Q: The target is a tail protein known from metagenomic sequence, possibly just one domain of it, and the binder is a nanobody. Here are the two starting chains, with residues numbered straight along each one rather than by an antibody scheme.
Target sequence: MSPYSRETTKSIAAENTFSDKMKLHGKFVFRLRGTWSATVVLQRSEDEGTTWDDVDSYAANTVLVGEEIERGIYYRFGVKTGGYTSGTVAGRLSQ
Starting binder sequence: QVQLQESGGGLVQPGGSLRLSCAASGTTLSGRNMGWYRQAPGKERELVASIIGDTLFAYAESVEGRFTISRDNVKNTLYLQMNSLKPEDTAMYYCRDRDTDSWGQGTQVTVSS

A model of the two together, with the target as the first chain:
Amino acid sequence: MSPYSRETTKSIAAENTFSDKMKLHGKFVFRLRGTWSATVVLQRSEDEGTTWDDVDSYAANTVLVGEEIERGIYYRFGVKTGGYTSGTVAGRLSQ
Amino acid sequence: QVQLQESGGGLVQPGGSLRLSCAASGTTLSGRNMGWYRQAPGKERELVASIIGDTLFAYAESVEGRFTISRDNVKNTLYLQMNSLKPEDTAMYYCRDRDTDSWGQGTQVTVSS
């Protein structure tokens, strides 16, 4: 899968589960849907996915518009070890 | 500990503008993950805008294009510029330091004719 895709999606029903990384610049949308109980993190990488910083966490369905002004940045979302309780998170990161 | 004090709220007509300020003490805001949240009566507190470092800005879809979050590192102050205000923007607005989960006491914004 090309890191320059217009979107990345993931259905998450377990801990330690993350979407594919997505290189993005400019405006993007992050969307969570479904019936679930978990802590979903949005993560950002400055080193092409070697290390990841948590930039926010979510406990409910959401729609956000973000803007990344730096080039060479990757994003992903997921549920960390210990962050999953039940259900299926339908997540989408796009531009 | 970190202390945050919001100001700049008030009563404004639809279509008007306000600029909220959040003065911080006990920490330097530079590079910190900060956000503005709001809570209307009977509703849960919701994210309005966030700033992470100097390069990532995120906005609730309902305010994108109308609100702008910014930070003045010299004044150690976080701002929310609110333009084209609508009655549905009426809420108590809170500043949050997301690194320490510290909250201000809030400033009321009321948009009414």
How does the starting design sit on the target?

A: Mostly through its second binding loop, CDR2. Binder Ile52 and Leu56 rest on target Val55, and Leu56 also reaches target Phe28 and Tyr75. The backbones of binder Thr55, Phe57 and Tyr59 hydrogen-bond with those of target Ile69, Glu67 and Val65. At the edges, binder Glu64 forms a salt bridge with target Lys27, and Arg98 in CDR3 forms one with target Asp56. All of this, structures and outcomes alike, is computed; nothing here has been measured in a laboratory.

Q: Start with Tyr59→Arg, near the end of CDR2. What is the predicted net effect on binding when the reference takes this swap?

A: No net effect is predicted. The backbone hydrogen bond to target Val65 survives, and the new side chain lies against that valine. Arg59 also gains a salt bridge with target Glu67 but comes close to target Lys27, another positive charge. The attraction and repulsion may roughly cancel. The reference stays as it was.

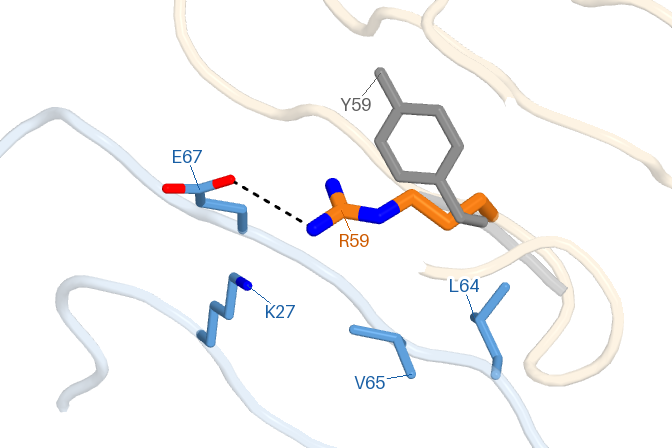
Tyr59→Arg, with the old side chain in gray, the new one in orange and target Lys27, Leu64, Val65 and Glu67 in blue. Each close-up shows one of several predicted models, with close polar atoms joined by dashes; a bond that most other predictions lack is treated as absent in the text.

Q: Next door is Ala58, which only grazes target Val65 and Gly66. Does Ala58→Asp leave the binder predicted to bind better or worse than the reference?

A: Far worse, by prediction. The model no longer settles on a believable placement for the mutant, so there are no new contacts to read. A likely reason is that a charged, water-loving side chain suits this largely apolar patch poorly. Ala58 stays.

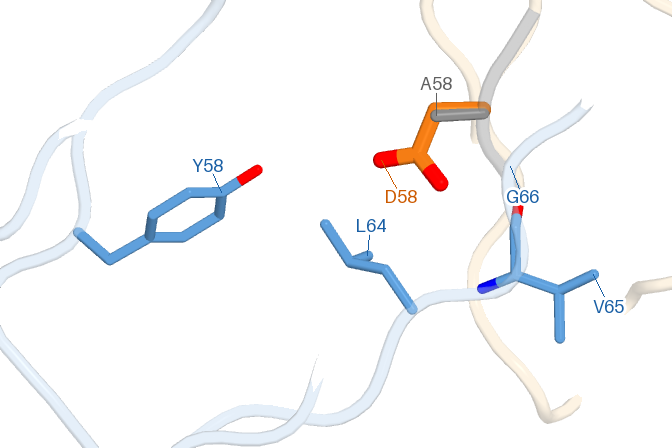
Ala58→Asp laid onto the earlier design's pose, with target Tyr58, Leu64, Val65 and Gly66.

Q: Thr28 is in CDR1 and has no steady contact with the target. In what direction, if any, would Thr28→Ser move binding?

A: In neither direction; predicted binding stays about where it was. Ser28 doesn't reach the target either, and the swap is small, one hydroxyl side chain for a slightly smaller one. Binder Thr55 loses its packing on target Glu70, with no visible cost overall. The reference is unchanged.

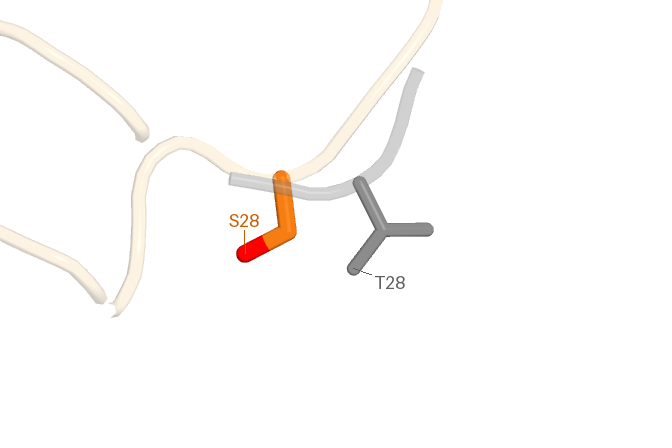
Thr28→Ser, at a position with no target residue close enough to be drawn.

Q: Back in CDR2, is the Phe57→Ile mutant predicted to be better, worse or the same as the reference?

A: About the same. What Phe57 offers the target is a backbone hydrogen bond with Glu67, and Ile57 keeps it. Since the recorded contact doesn't come from the side chain, trading an aromatic ring for a smaller apolar group plausibly matters little. Thr55 loses its packing on target Ile69, again without a clear penalty. Phe57 remains in the reference.

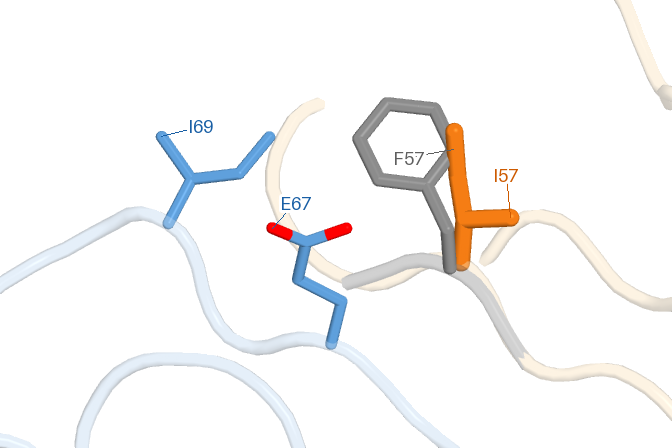
Phe57→Ile, with target Glu67 and Ile69.

Q: Thr55 itself hydrogen-bonds to target Arg44, packs on target Ile69 and Glu70, and pairs with Ile69 through its backbone. What net effect on binding is predicted for Thr55→Tyr?

A: A net gain. Tyr55 gives up the hydrogen bond to Arg44 but now packs against that arginine as well as Glu70, and the backbone pairing with Ile69 holds. The larger aromatic side chain probably covers this charged, uneven area better than threonine does. Tyr55 is carried forward into the reference.

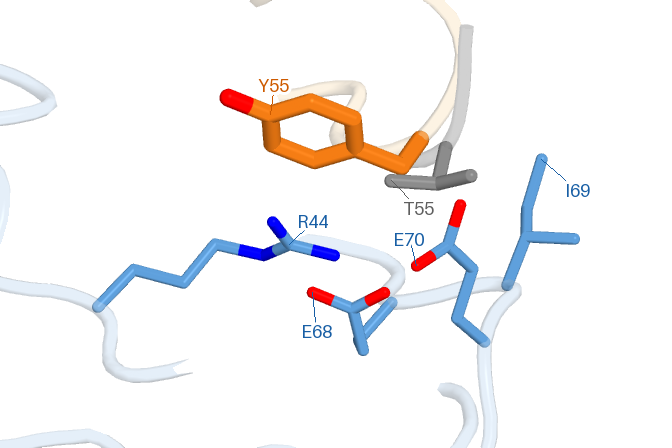
Thr55→Tyr, with target Arg44, Glu68, Ile69 and Glu70.

Q: With Tyr55 in place, take its neighbor Leu56, which packs on target Phe28, Val55 and Tyr75. Would Leu56→Asp bind better or worse than the reference?

A: Far worse, the model predicts, and it finds no trustworthy pose for the mutant. Leu56 faces two aromatic rings and a valine. Putting a negative charge there would be expected to sacrifice that greasy contact with nothing evident in return. Leu56 stays.

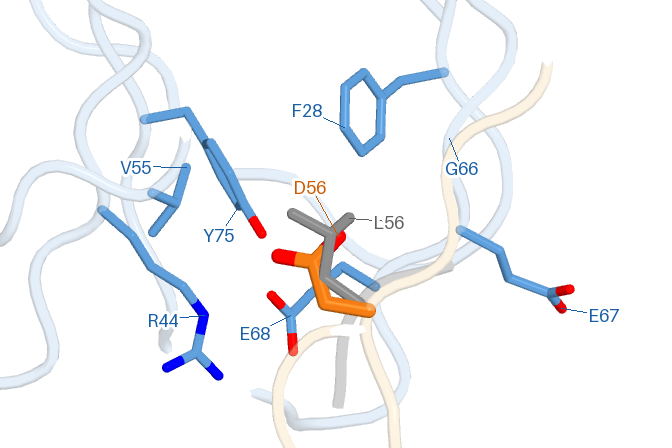
Leu56→Asp laid onto the earlier design's pose, with target Phe28, Arg44, Val55, Gly66, Glu67, Glu68 and Tyr75.

Q: Over in CDR3, Arg98 has a salt bridge with target Asp56, and its side chain hydrogen-bonds to the backbone of target Val55. Which way would Arg98→Asn move binding?

A: Neither way, according to the prediction. Asn98 makes no steady contact with the target, and a backbone hydrogen bond between binder Glu61 and target Val63 disappears too. Losing that much without a drop suggests that Arg98's contacts were adding little on balance. Arg98 stays in the reference for now.

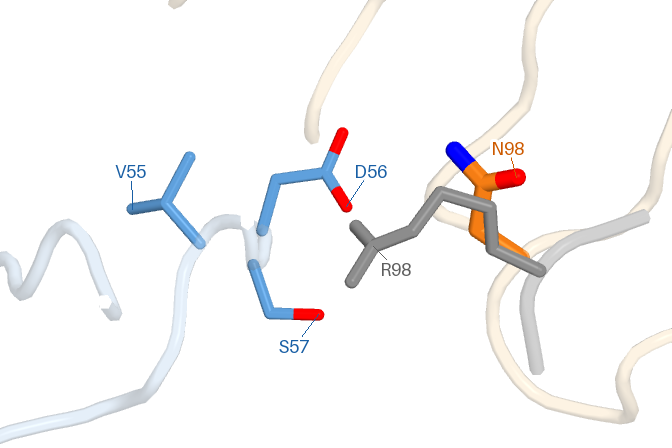
Arg98→Asn, with target Val55, Asp56 and Ser57.

Q: Return to position 58 with the opposite charge. Is the Ala58→Arg mutant better, worse or the same as the reference?

A: Worse, in the model's estimate, though not as severely as the aspartate was. Once more there is no reliable pose to read. With both charges predicted to hurt here, charge itself looks like the more probable problem than its sign. Ala58 is kept.

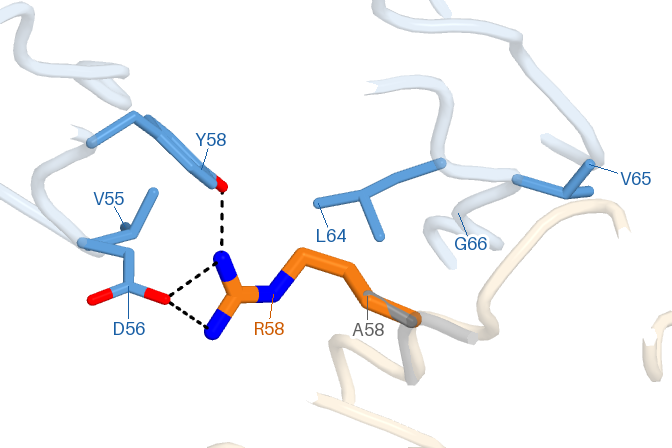
Ala58→Arg, with target Val55, Asp56, Tyr58, Leu64, Val65 and Gly66.

Q: Now Arg98→Ile, an apolar side chain where asparagine was tried. What is the expected net effect?

A: A net gain in predicted binding. Ile98 rests on target Asp56, giving up Arg98's salt bridge and hydrogen bond. Meanwhile binder Arg96, also in CDR3, forms a salt bridge with that same Asp56. Perhaps the aspartate keeps a positive partner while isoleucine adds contact that asparagine could not. The reference now carries Tyr55 and Ile98.

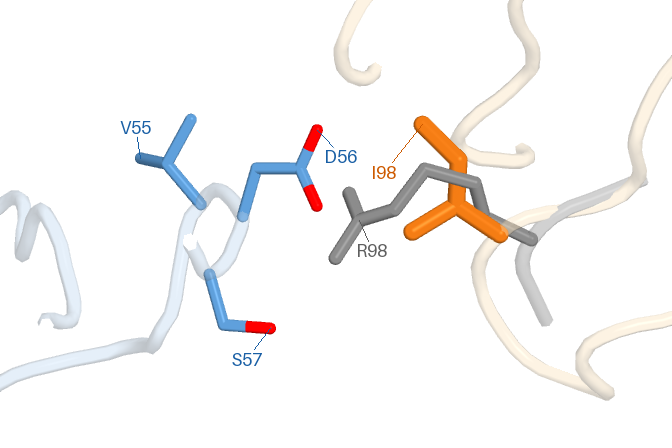
Arg98→Ile, with target Val55, Asp56 and Ser57.

Q: Does Tyr55 still matter in this new setting? Tell me whether Tyr55→Thr is predicted to bind better or worse than the reference.

A: Worse. Thr55 hydrogen-bonds to target Arg44 and Glu68, packs on Ile69 and Glu70, and keeps the backbone pairing with Ile69. Even so, the aromatic packing on Arg44 is gone, and Ile98 loses its contact with target Asp56. Tyrosine's broader surface again seems worth more than threonine's hydrogen bonds. Tyr55 stays.

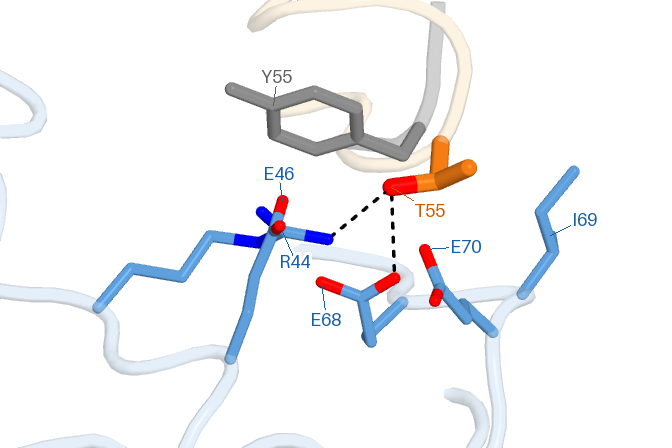
Tyr55→Thr, with target Arg44, Glu46, Glu68, Ile69 and Glu70.

Q: Arg96 has the salt bridge with target Asp56. In what direction would Arg96→Leu move binding?

A: Downward, by prediction. Leu96 has no steady contact with the target, and Ile98 lets go of Asp56 as well. Leucine cannot pair with a negative charge, which probably accounts for at least part of the loss. Arg96 stays.

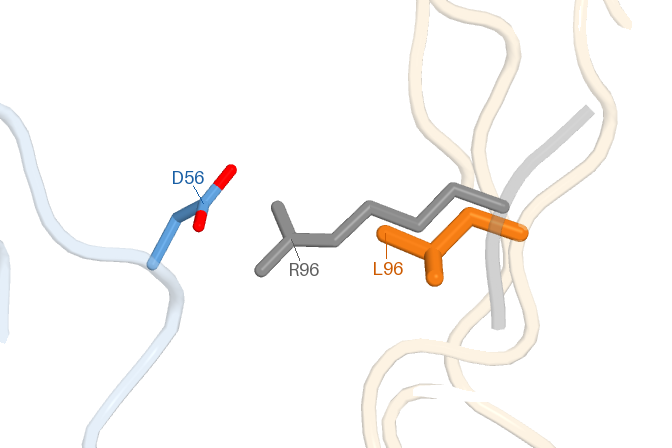
Arg96→Leu, with target Asp56.

Q: Asp54, in CDR2, only brushes target Ile69. How does the Asp54→Arg mutant compare with the reference: better, worse or the same?

A: Far worse, as modelled. Arg54 brushes Ile69 just as lightly, and the one recorded loss is Ile98's packing on target Asp56. That seems too little to explain so large a drop, so the cause remains open. Asp54 is retained.

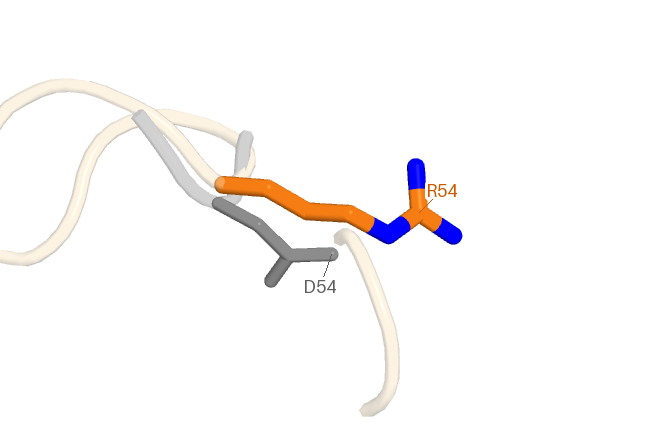
Asp54→Arg, with no target residue close enough to be drawn.

Q: Asn33 in CDR1 lightly touches target Asp54 and Val55. What net effect is predicted for Asn33→Ala?

A: A net loss. Ala33 has no steady contact with either target residue. Alanine is smaller and lacks asparagine's polar group, so even a light touch may have been useful here. Asn33 stays in the reference.

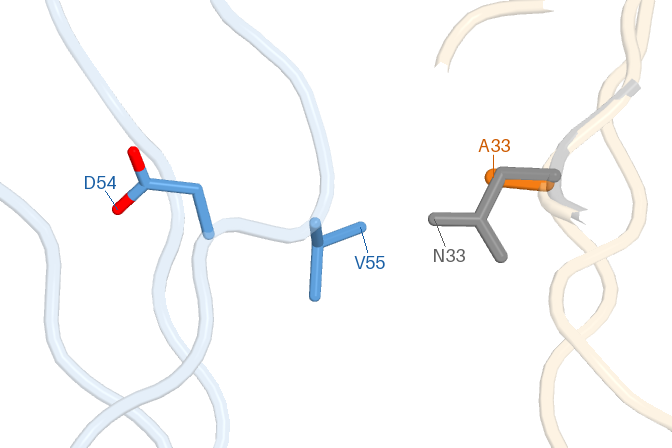
Asn33→Ala, with target Asp54 and Val55.

Q: Position 55 again, now with a negative charge. Would Tyr55→Glu leave the binder better or worse than the reference?

A: Worse, the prediction says. Glu55 does form a salt bridge with target Arg44 and keeps the backbone pairing with Ile69, but it also sits near target Glu46 and Glu70, which share its charge. That repulsion likely offsets the new bridge. Ile98's packing on target Asp56 is lost too. Tyr55 holds its place.

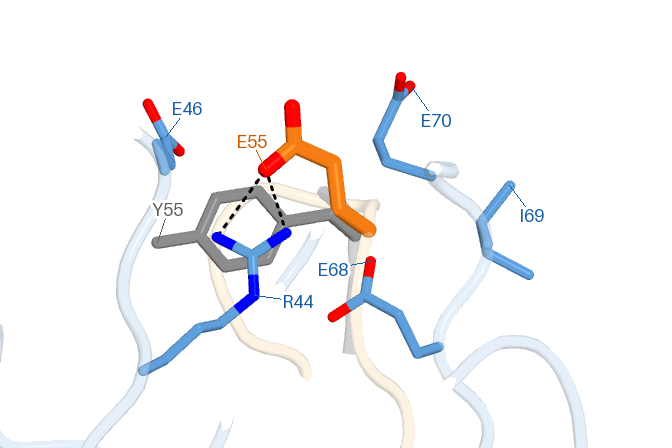
Tyr55→Glu, with target Arg44, Glu46, Glu68, Ile69 and Glu70.

Q: Position 58 has been tried with both charges. Which way would a larger apolar side chain, Ala58→Leu, move binding?

A: Upward, and by a large predicted margin. Where alanine only grazed Val65 and Gly66, Leu58 packs on target Phe28. An apolar side chain long enough to reach that ring fits the patch, which would also explain why charged ones fared badly. Leu58 joins Tyr55 and Ile98 in the reference.

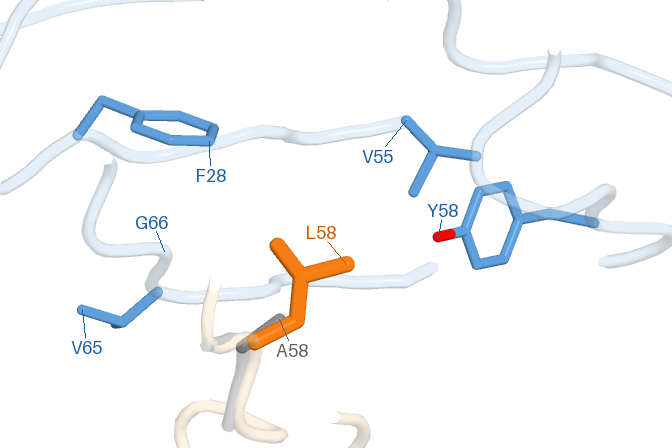
Ala58→Leu, with target Phe28, Val55, Tyr58, Val65 and Gly66.

Q: Would the same idea work at position 54? Is Asp54→Leu better, worse or the same as the reference?

A: Worse, by prediction. Leu54 still only brushes target Ile69, and no other contact is recorded as changing, so the contacts don't explain the result. Asp54 remains.

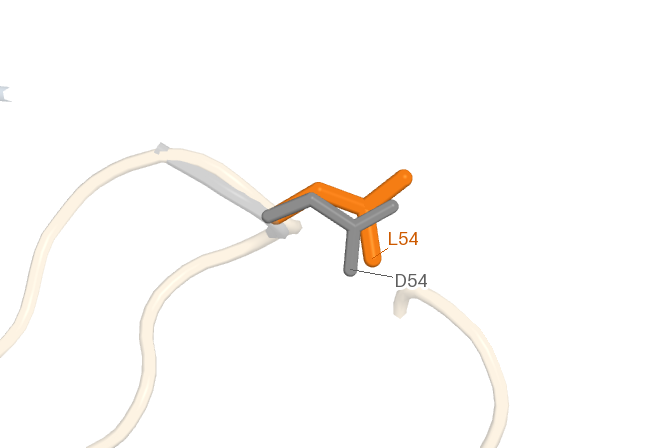
Asp54→Leu, with no target residue close enough to be drawn.

Q: Which design is the overall best, then, and how does it hold the target?

A: The reference with Thr55→Tyr, Arg98→Ile and Ala58→Leu, predicted to bind far better than the starting design.
Final binder sequence: QVQLQESGGGLVQPGGSLRLSCAASGTTLSGRNMGWYRQAPGKERELVASIIGDYLFLYAESVEGRFTISRDNVKNTLYLQMNSLKPEDTAMYYCRDIDTDSWGQGTQVTVSS
Its modelled interface is confident. Leu56 and Leu58 share target Phe28, Tyr55 covers Arg44 and Glu70, and the backbone pairing along CDR2 is intact. Target Asp56 meets Arg96, Ile98 and a hydrogen bond from framework Tyr37.

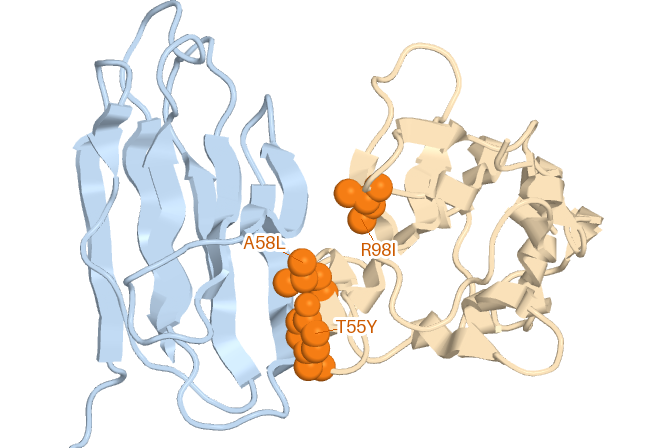
The whole final complex, target in pale blue and binder in pale orange, with the side chains that differ from the start as orange spheres.

Q: What does this target want from a binder?

A: The predictions favor apolar side chains at the center of CDR2. Leucine suits positions 56 and 58, near target Phe28; aspartate is strongly disfavored at both, and arginine also hurts at 58. Position 55 favors a broad aromatic: tyrosine beats threonine in two settings, and glutamate loses to it near the target's acidic residues.

In CDR3, keep a positive charge at 96 for target Asp56 and an apolar isoleucine at 98, where arginine and asparagine rank lower. The gain at 98 arrives along with Arg96's new salt bridge, so the two are hard to separate.

Keep Asn33, and keep Asp54 too, although the reason there is unclear. Positions 28, 57 and 59 tolerated the single swap each received, which doesn't show that anything goes. Ile52, Glu61 and Glu64 also touch the target, but no swap tested them.